# A nanobody against a plant clustered mitochondria protein domain

The starting design was a 115-residue nanobody modelled against the clustered mitochondria protein N-terminal domain-containing protein of flowering plants (Mesangiospermae). All structures were computed, and the effect of each replacement on binding was judged from a model rather than measured.

Target sequence: MAPKSGKGKTNKAKAEKKKKEEKAVAPSLVDIIVVTPFDSQVVLKGISTDKILDVRKLLAVKVETCHFTNYSLSHEVKGQRLNDRVEVVTLKPCLLRMVEGR

Starting nanobody: QVQLVESGGGLVQAGGSLRLSCAASGFSIYTSIMYWYRQAPGKEREWVAAIIANLGYIEYADSVKGRFTISRDNAKNTVYLQMNSLKPEDTAVYYCYVYKGRPYWGQGTQVTVSA

Predicted structure:
Amino acid sequence: MAPKSGKGKTNKAKAEKKKKEEKAVAPSLVDIIVVTPFDSQVVLKGISTDKILDVRKLLAVKVETCHFTNYSLSHEVKGQRLNDRVEVVTLKPCLLRMVEGR
Amino acid sequence: QVQLVESGGGLVQAGGSLRLSCAASGFSIYTSIMYWYRQAPGKEREWVAAIIANLGYIEYADSVKGRFTISRDNAKNTVYLQMNSLKPEDTAVYYCYVYKGRPYWGQGTQVTVSA
């Protein structure tokens, strides 16, 4: 057994495990397309753990959409209203429509 | 007046190819979300592909990914669906769709894939 492997093996294995766990925890990026009531498209940069509630929060701070306060979100393809707990990664395509009224 | 006219459907043997066209008028496809849907006899209409040309956004249903390609020609205001490696289960009426204040559907074009 080489001297490097004895010393560096223990420390290297611990550091590699921590590095893997940190990488495995990081969520991936998701593009979320939202159609406004004016038929324009807004691109939101979300993450894989985002839900519809998070989409509403993103819309509330964007200049293009922050003035819409009374709307629901529906899935363009399914035509269904989406409750706030739905995860965006389950939506394919991730195309949402703002529909006036809740 | 918003109008969508599909063409290019027909009868083809399994493994063959077809190219569908959707000629649009009354609006620009460049800034629109353009969709292809299909409906097989006795089944629900299902989404196939979508394109937003000005965003470079394209997405496919899992059942057609790798076999179908959506594209467009902005000068002709036309969307295309290139369908390769066709299977009998791809047999359906194919529809072009856009939402412009309300839904607009084309008349549909029949695609029949024989075993």
């Amino acid at each position: 057994m080489a001297p490097k492997s004895g010393k560096g093996k223990t420390n290297k294995a611990k550091a590699e495990k921590k590095k893997k766990e940190e990488k495995a925890v990081a969520p991936s990026l998701v593009d979320i397309i939202v159609v406004t009531p004016f038929d324009s498209q807004v691109v939101l940069k979300g993450i894989s753990t985002d839900k519809i509630l998070d989409v509403r929060k993103l819309l509330a701070v964007k200049v293009e959409t922050c003035h819409f306060t009374n709307y629901s979100l529906s899935h363009e393809v399914k035509g269904q209203r989406l409750n706030d707990r739905v995860e965006v990664v389950t939506l394919k395509p991730c195309l949402l429509r703002m529909v006036e009224g809740r | 007046q918003v109008q969508l006219v599909e063409s290019g459907g027909g009868l083809v043997q399994a493994g063959g190819s077809l190219r569908l066209s959707c000629a649009a008028s009354g609006f620009s496809i460049y800034t629109s979300i353009m969709y292809w849907y299909r409906q097989a006899p006795g089944k629900e209409r299902e989404w196939v592909a979508a394109i937003i040309a000005n965003l470079g956004y394209i997405e496919y249903a899992d059942s057609v990914k790798g076999r179908f390609t959506i594209s467009r020609d902005n000068a002709k205001n036309t969307v295309y669906l290139q369908m390769n490696s066709l299977k009998p289960e791809d047999t359906a009426v194919y529809y072009c769709y856009v939402y412009k204040g309300r839904p607009y559907w084309g008349q549909g074009t029949q695609v029949t894939v024989s075993a």

Residues are numbered sequentially along each chain, not by an antibody scheme. The nanobody lay across several target strands and nearby loops. In CDR1, the Thr31 backbone hydrogen-bonded to target Gln41, Ile33 rested against that glutamine, and Tyr35 met target Leu95. In CDR2, Ile52 and Tyr57 covered target Ile33, with Tyr57 also reaching Leu95, while Leu55 touched target Val43 and Glu59 touched target Pro93.

In CDR3, Tyr99 lay against target Asp39 and Arg97, and the Gly101 backbone hydrogen-bonded to that aspartate. Framework Trp47 contacted target Val77, Lys92 and Pro93. The same lysine formed a salt bridge with binder Asp62 and sat near the like-charged binder Lys65.

Each candidate was built from and compared with the parent, meaning the best design up to that point.

## CDR1 and CDR2 over target Ile33 and Leu95

The first candidate, I33H+Y35H+Y57L, was predicted to be very harmful. The original side chains had covered target Gln41, Leu95 and Ile33, and without them the model could not place the nanobody reliably. Two polar histidines and a smaller residue at 57 may have suited this largely nonpolar surface poorly, but their effects could not be separated.

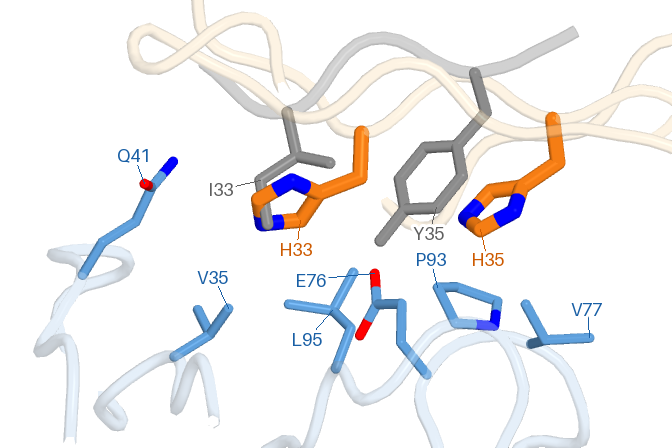
I33H and Y35H near target Gln41, Glu76 and Leu95, with old side chains in gray, new ones in orange and target residues in blue. These views use one predicted model apiece and draw its polar contacts as dashes; the text counts only contacts that most of the models share.

Y57W was predicted to be helpful, and it became the parent. Tryptophan kept the tyrosine's contacts with target Ile33 and Leu95 and extended to Pro93. Its broader ring system probably covered this hydrophobic patch more fully.

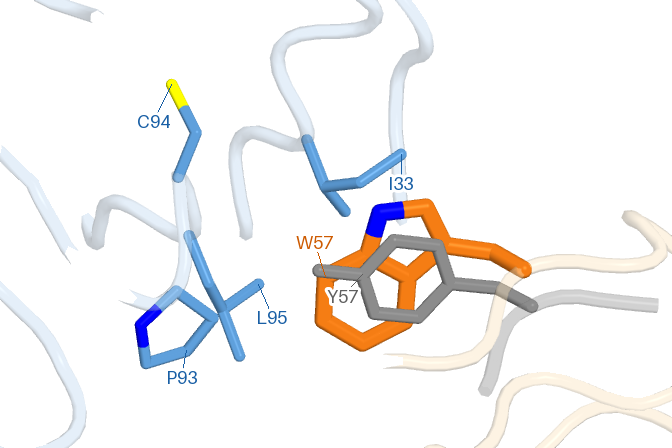
Y57W beside target Ile33, Pro93 and Leu95.

For I33Y, the prediction was strongly harmful. The parent's CDR1 isoleucine sat against target Gln41 and Leu95, whereas the tyrosine candidate had no dependable binding mode. A long, rigid ring may simply not have fitted there.

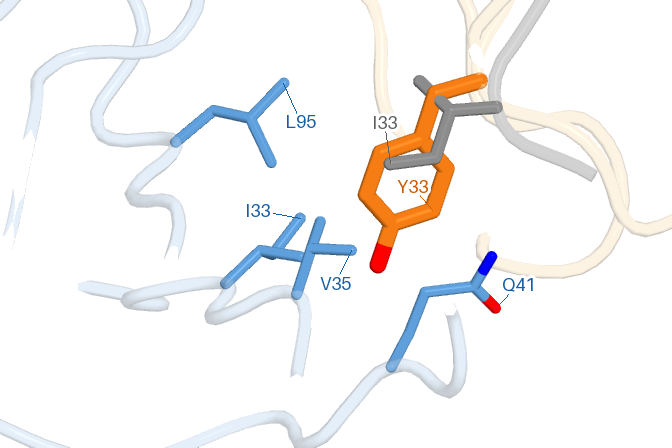
I33Y among target Ile33, Val35, Gln41 and Leu95.

W57M was predicted to do severe harm. Methionine still touched target Ile33 but lost Pro93 and Leu95. Hydrophobic character alone seemed insufficient in this part of CDR2, where a flexible chain could not stand in for a wide, flat surface.

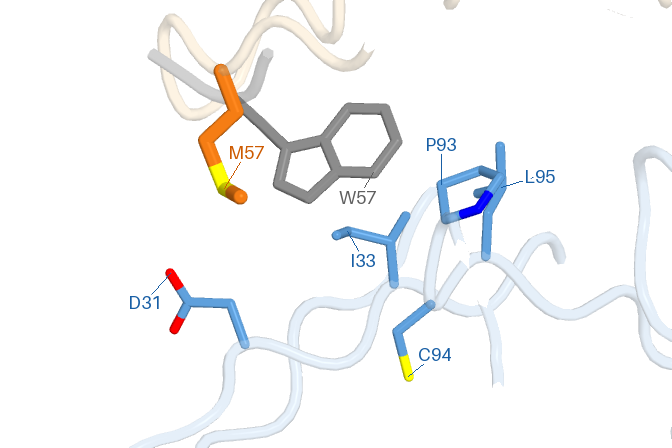
W57M with target Ile33, Pro93 and Leu95.

## The flanks at target Asp39, Gln41 and Glu76

In CDR3, Y99F was predicted to be harmless but no gain, so the parent stayed. Phenylalanine lay against target Asp39 and Arg97 just as tyrosine had, suggesting that the hydroxyl contributed little.

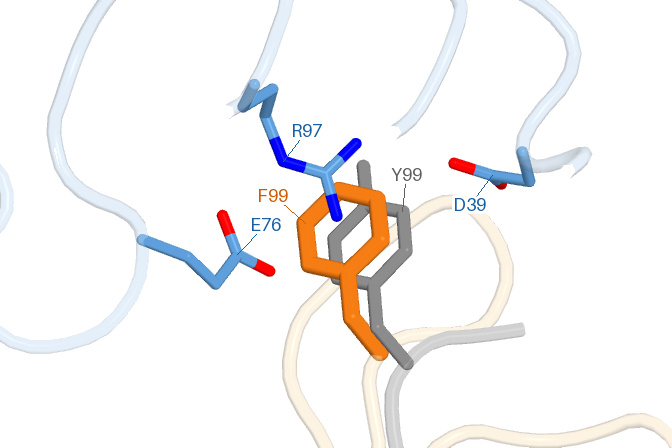
Y99F near target Asp39, Glu76 and Arg97.

The pair Y35W+Y99F came out as harmful in the prediction. Binder position 99 kept its contacts, while Trp35 retained target Leu95 and exchanged Glu76 for Val77 and Pro93. Since Y99F alone had been neutral, the tryptophan was the likely cause, perhaps being too bulky for this CDR1 site.

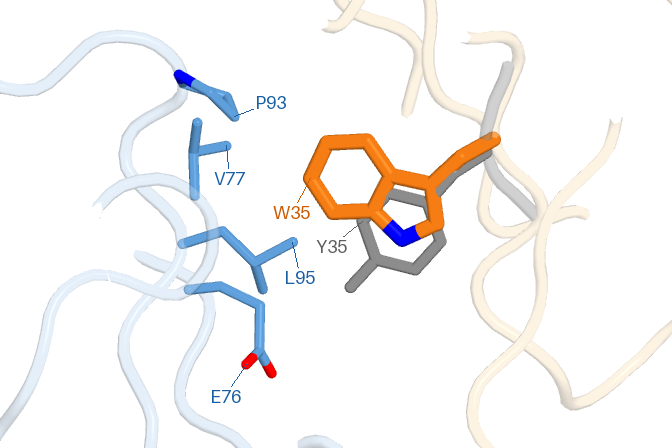
Y35W with target Glu76, Val77, Pro93 and Leu95.

I52N+Y99R was predicted to be harmful. Binder Ile52 had touched target Ile33 and Gln41; asparagine hydrogen-bonded to the glutamine but left the isoleucine, and binder Thr31 lost its backbone bond to Gln41. Binder Arg99 gave up the tyrosine's packing and sat near the like-charged target Arg97. Either replacement could have been responsible.

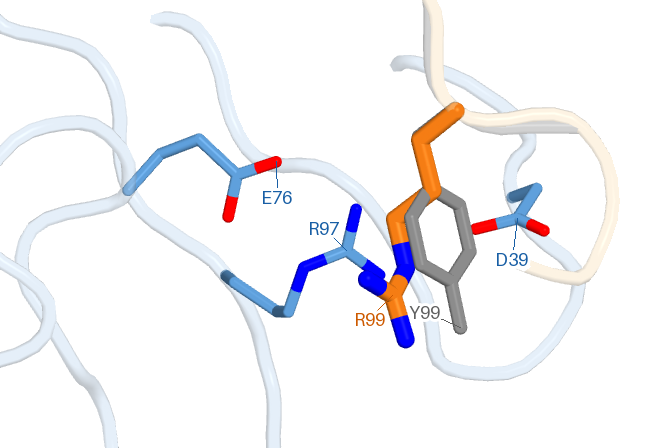
Y99R near target Asp39, Glu76 and Arg97.

The conservative replacement I52L was also predicted to be harmful. Leucine kept target Gln41 but lost target Ile33. The binder's Thr31 bond to Gln41 disappeared again, and binder Lys65 came close to target Lys92. Isoleucine's branching next to the backbone may have helped seat the surrounding interface.

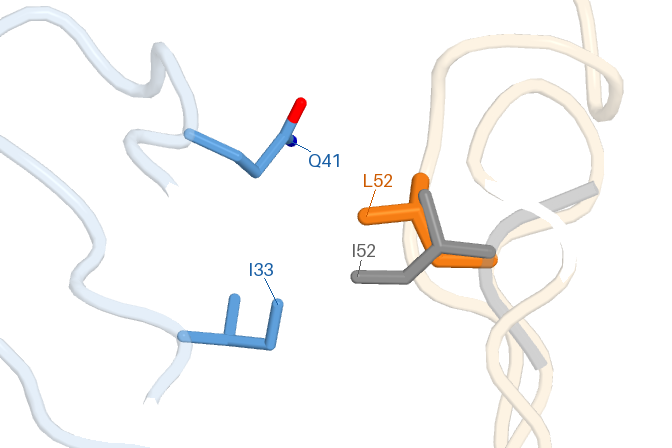
I52L beside target Ile33 and Gln41.

The prediction for I33R+Y35V+W57L was very harmful. All three original side chains had touched target Leu95, and the candidate yielded no trustworthy complex. Adding a long, charged residue while shrinking two aromatics plausibly disrupted that patch, though no single replacement could be blamed.

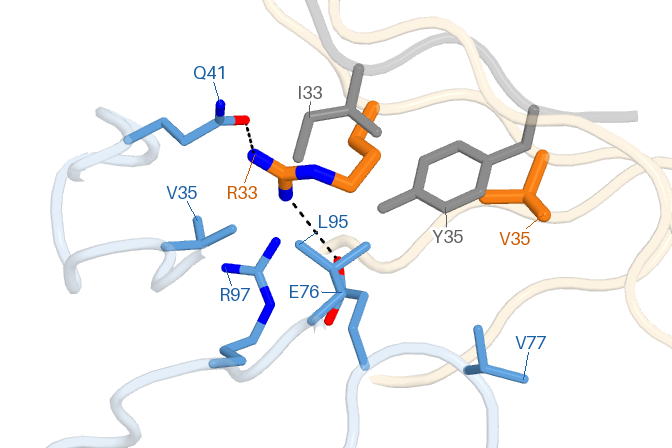
I33R and Y35V near target Val35, Gln41, Glu76 and Leu95.

G101E was predicted to be harmful. The glycine's backbone bond to target Asp39 vanished, glutamate found no lasting partner, and binder Tyr99 lost Asp39 as well. Repulsion between the two carboxylates may have pushed CDR3 away.

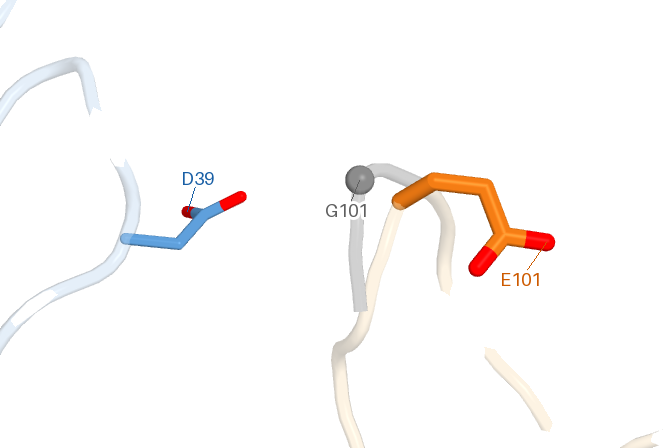
G101E beside target Asp39.

## Binder positions 33, 35 and 99

I33V+Y99R was predicted to be helpful and was carried forward as the parent. Binder Val33 kept target Gln41 but no longer reached Leu95. Binder Arg99 preserved the tyrosine's packing and added a salt bridge to target Asp39, despite the like charge of target Arg97 nearby. Elsewhere, binder Tyr35 gained target Val77, and binder Trp47 lost target Lys92. The salt bridge had been absent when Y99R accompanied I52N, so the arginine's value may have depended on the surrounding replacements.

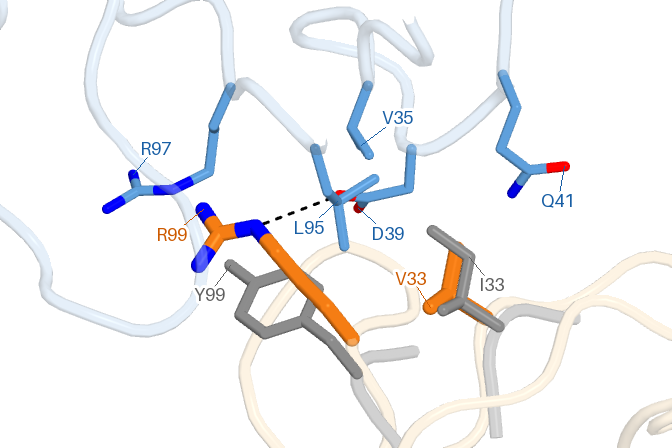
Y99R and I33V with target Asp39, Gln41, Leu95 and Arg97.

Y35F+L55V+R99H, predicted to be helpful, became the next parent. Binder Phe35 stayed against target Glu76 and Leu95, losing Val77 and the hydrogen bond that the parent's tyrosine made to Glu76. Binder Val55 kept target Val43. At 99, histidine traded the salt bridge for hydrogen bonds to both target Asp39 and Arg97, while still resting on the latter. A ring able to donate and accept hydrogen bonds would suit that oppositely charged pair, but the gain belonged to the three replacements together.

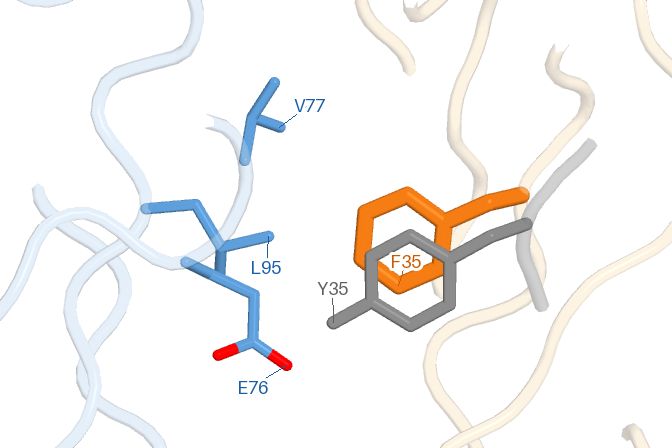
Y35F with target Glu76, Val77 and Leu95.

H99E was predicted to be severely harmful. Glutamate lay against target Arg97 and formed a salt bridge with it, but lost the histidine's hydrogen bond to Asp39 and approached target Glu76. The acidic surroundings apparently outweighed the one favorable charge pairing.

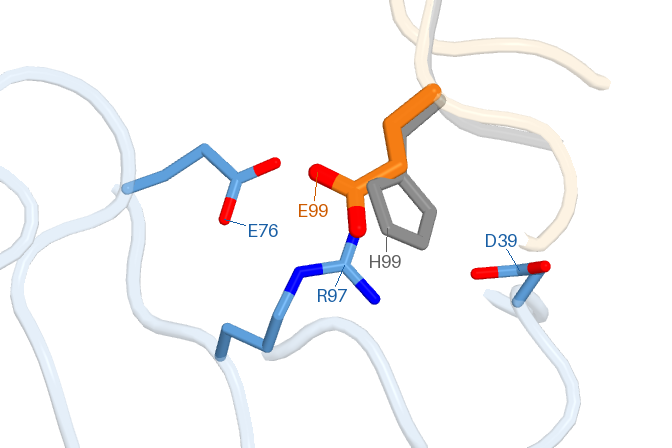
H99E among target Asp39, Glu76 and Arg97.

V33T+F35Y+G101A was likewise predicted to be very harmful. Binder Thr33 replaced valine's packing against target Gln41 with a hydrogen bond. Binder Tyr35 kept target Glu76 and Leu95 and regained its hydrogen bond to the glutamate, while Ala101 retained the backbone bond to target Asp39. These contacts did not explain so large a loss, although burying polar groups can cost more than their hydrogen bonds return.

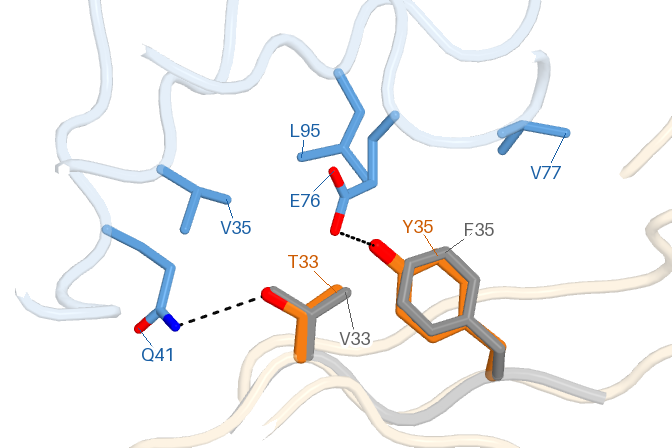
F35Y and V33T near target Gln41, Glu76 and Leu95.

## Contacts around target Gln41 and Glu76

T31N was predicted to be neutral and was not adopted. This CDR1 residue bonded to target Gln41 through its backbone both before and after, which probably made the side chain unimportant.

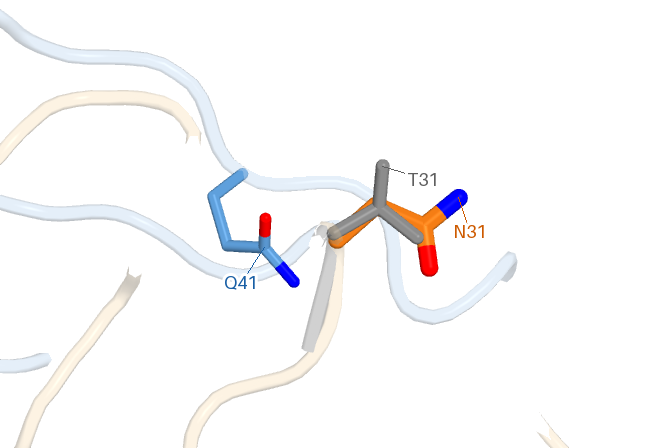
T31N beside target Gln41.

With I52D, the predicted effect was strongly harmful. The isoleucine's contacts with target Ile33 and Gln41 gave way to a complex that could not be modelled with confidence. A carboxylate would be costly to bury against target Ile33, and the result matched the earlier sensitivity of this CDR2 position.

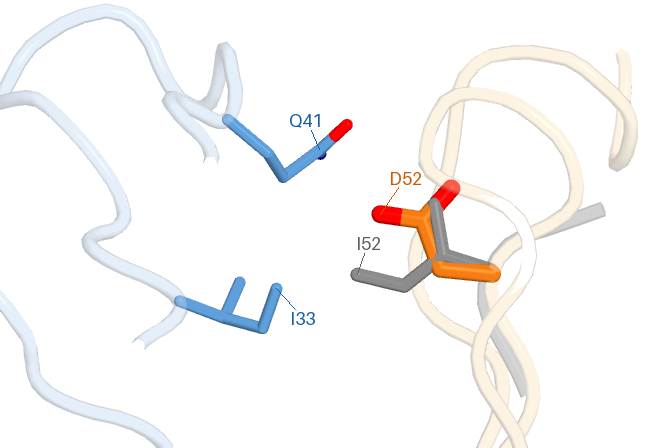
I52D, laid onto the parent's pose, beside target Ile33 and Gln41.

F35L was predicted to be harmless, without displacing the parent. Leucine kept target Leu95 and lost Glu76, while binder Val33 gained a contact with Leu95. Covering that target leucine seemed to matter more than having an aromatic ring at binder position 35.

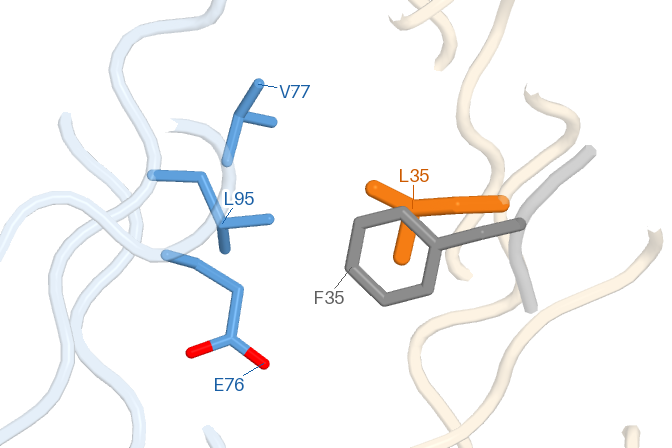
F35L with target Glu76, Val77 and Leu95.

F35M+W57Y+Y97R was predicted to be harmful. Binder Met35 kept target Glu76 and Leu95 and added Val77. In CDR3, Tyr97 had only grazed target Glu76, and its arginine replacement formed a salt bridge there. Binder Tyr57, however, held only target Ile33, losing Pro93 and Leu95. The earlier single replacements at 57 made this the leading suspect, although it was not isolated here.

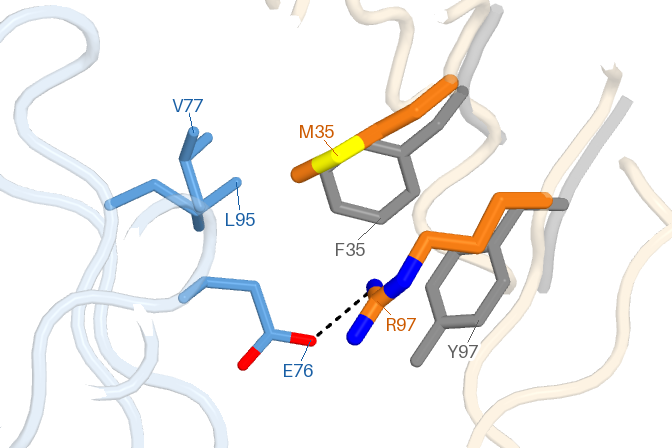
F35M and Y97R near target Glu76, Val77 and Leu95.

For F35L+K100R+G101L, the predicted effect was neutral, and the parent was retained. Binder Leu35 again kept target Leu95 and lost Glu76, with binder Val33 gaining Leu95. Binder Arg100, like the lysine before it, only brushed target Asp39, and Leu101 preserved the backbone bond to that aspartate. Binder Tyr97 also gained a hydrogen bond to target Glu76. Glycine was therefore not essential at 101, suggesting that glutamate's earlier problem was charge more than size.

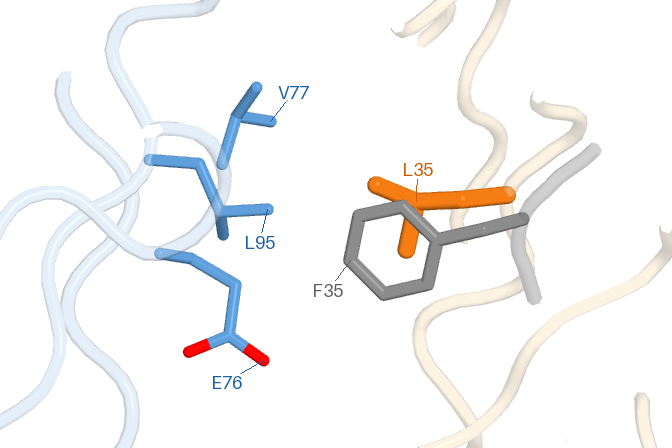
F35L near target Glu76, Val77 and Leu95.

## The complete interface

The best design was the candidate made by Y35F+L55V+R99H, which differed from the start by I33V+Y35F+L55V+Y57W+Y99H. It was predicted to bind far better than the starting nanobody, with a confidently modelled interface.

Final nanobody: QVQLVESGGGLVQAGGSLRLSCAASGFSIYTSVMFWYRQAPGKEREWVAAIIANVGWIEYADSVKGRFTISRDNAKNTVYLQMNSLKPEDTAVYYCYVHKGRPYWGQGTQVTVSA

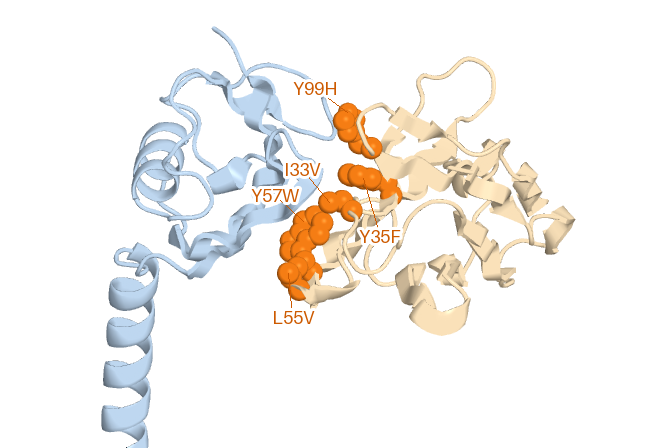
The whole final complex, with the target in pale blue, the binder in pale orange and side chains that differ from the start as orange spheres.

The predictions favored shape-matched hydrophobic cover over target Ile33, Pro93 and Leu95, with tryptophan at binder position 57 and isoleucine at 52. Smaller residues at 57, and either leucine or polar residues at 52, fared worse. Binder position 33 suited a compact aliphatic residue such as valine, and 35 accepted phenylalanine or leucine, while tryptophan appeared too large. Valine at 55 sufficed to contact target Val43.

Beside target Asp39 and Arg97, the favored design placed histidine at binder position 99, where it bonded to both. It also kept the backbone bonds from binder positions 31 and 101 to target Gln41 and Asp39, along with the untested framework contacts of Trp47 and Asp62. The predictions argued against acidic side chains at binder positions 52, 99 and 101, against bulk at 33, and against giving up hydrophobic cover in return for a new hydrogen bond or salt bridge.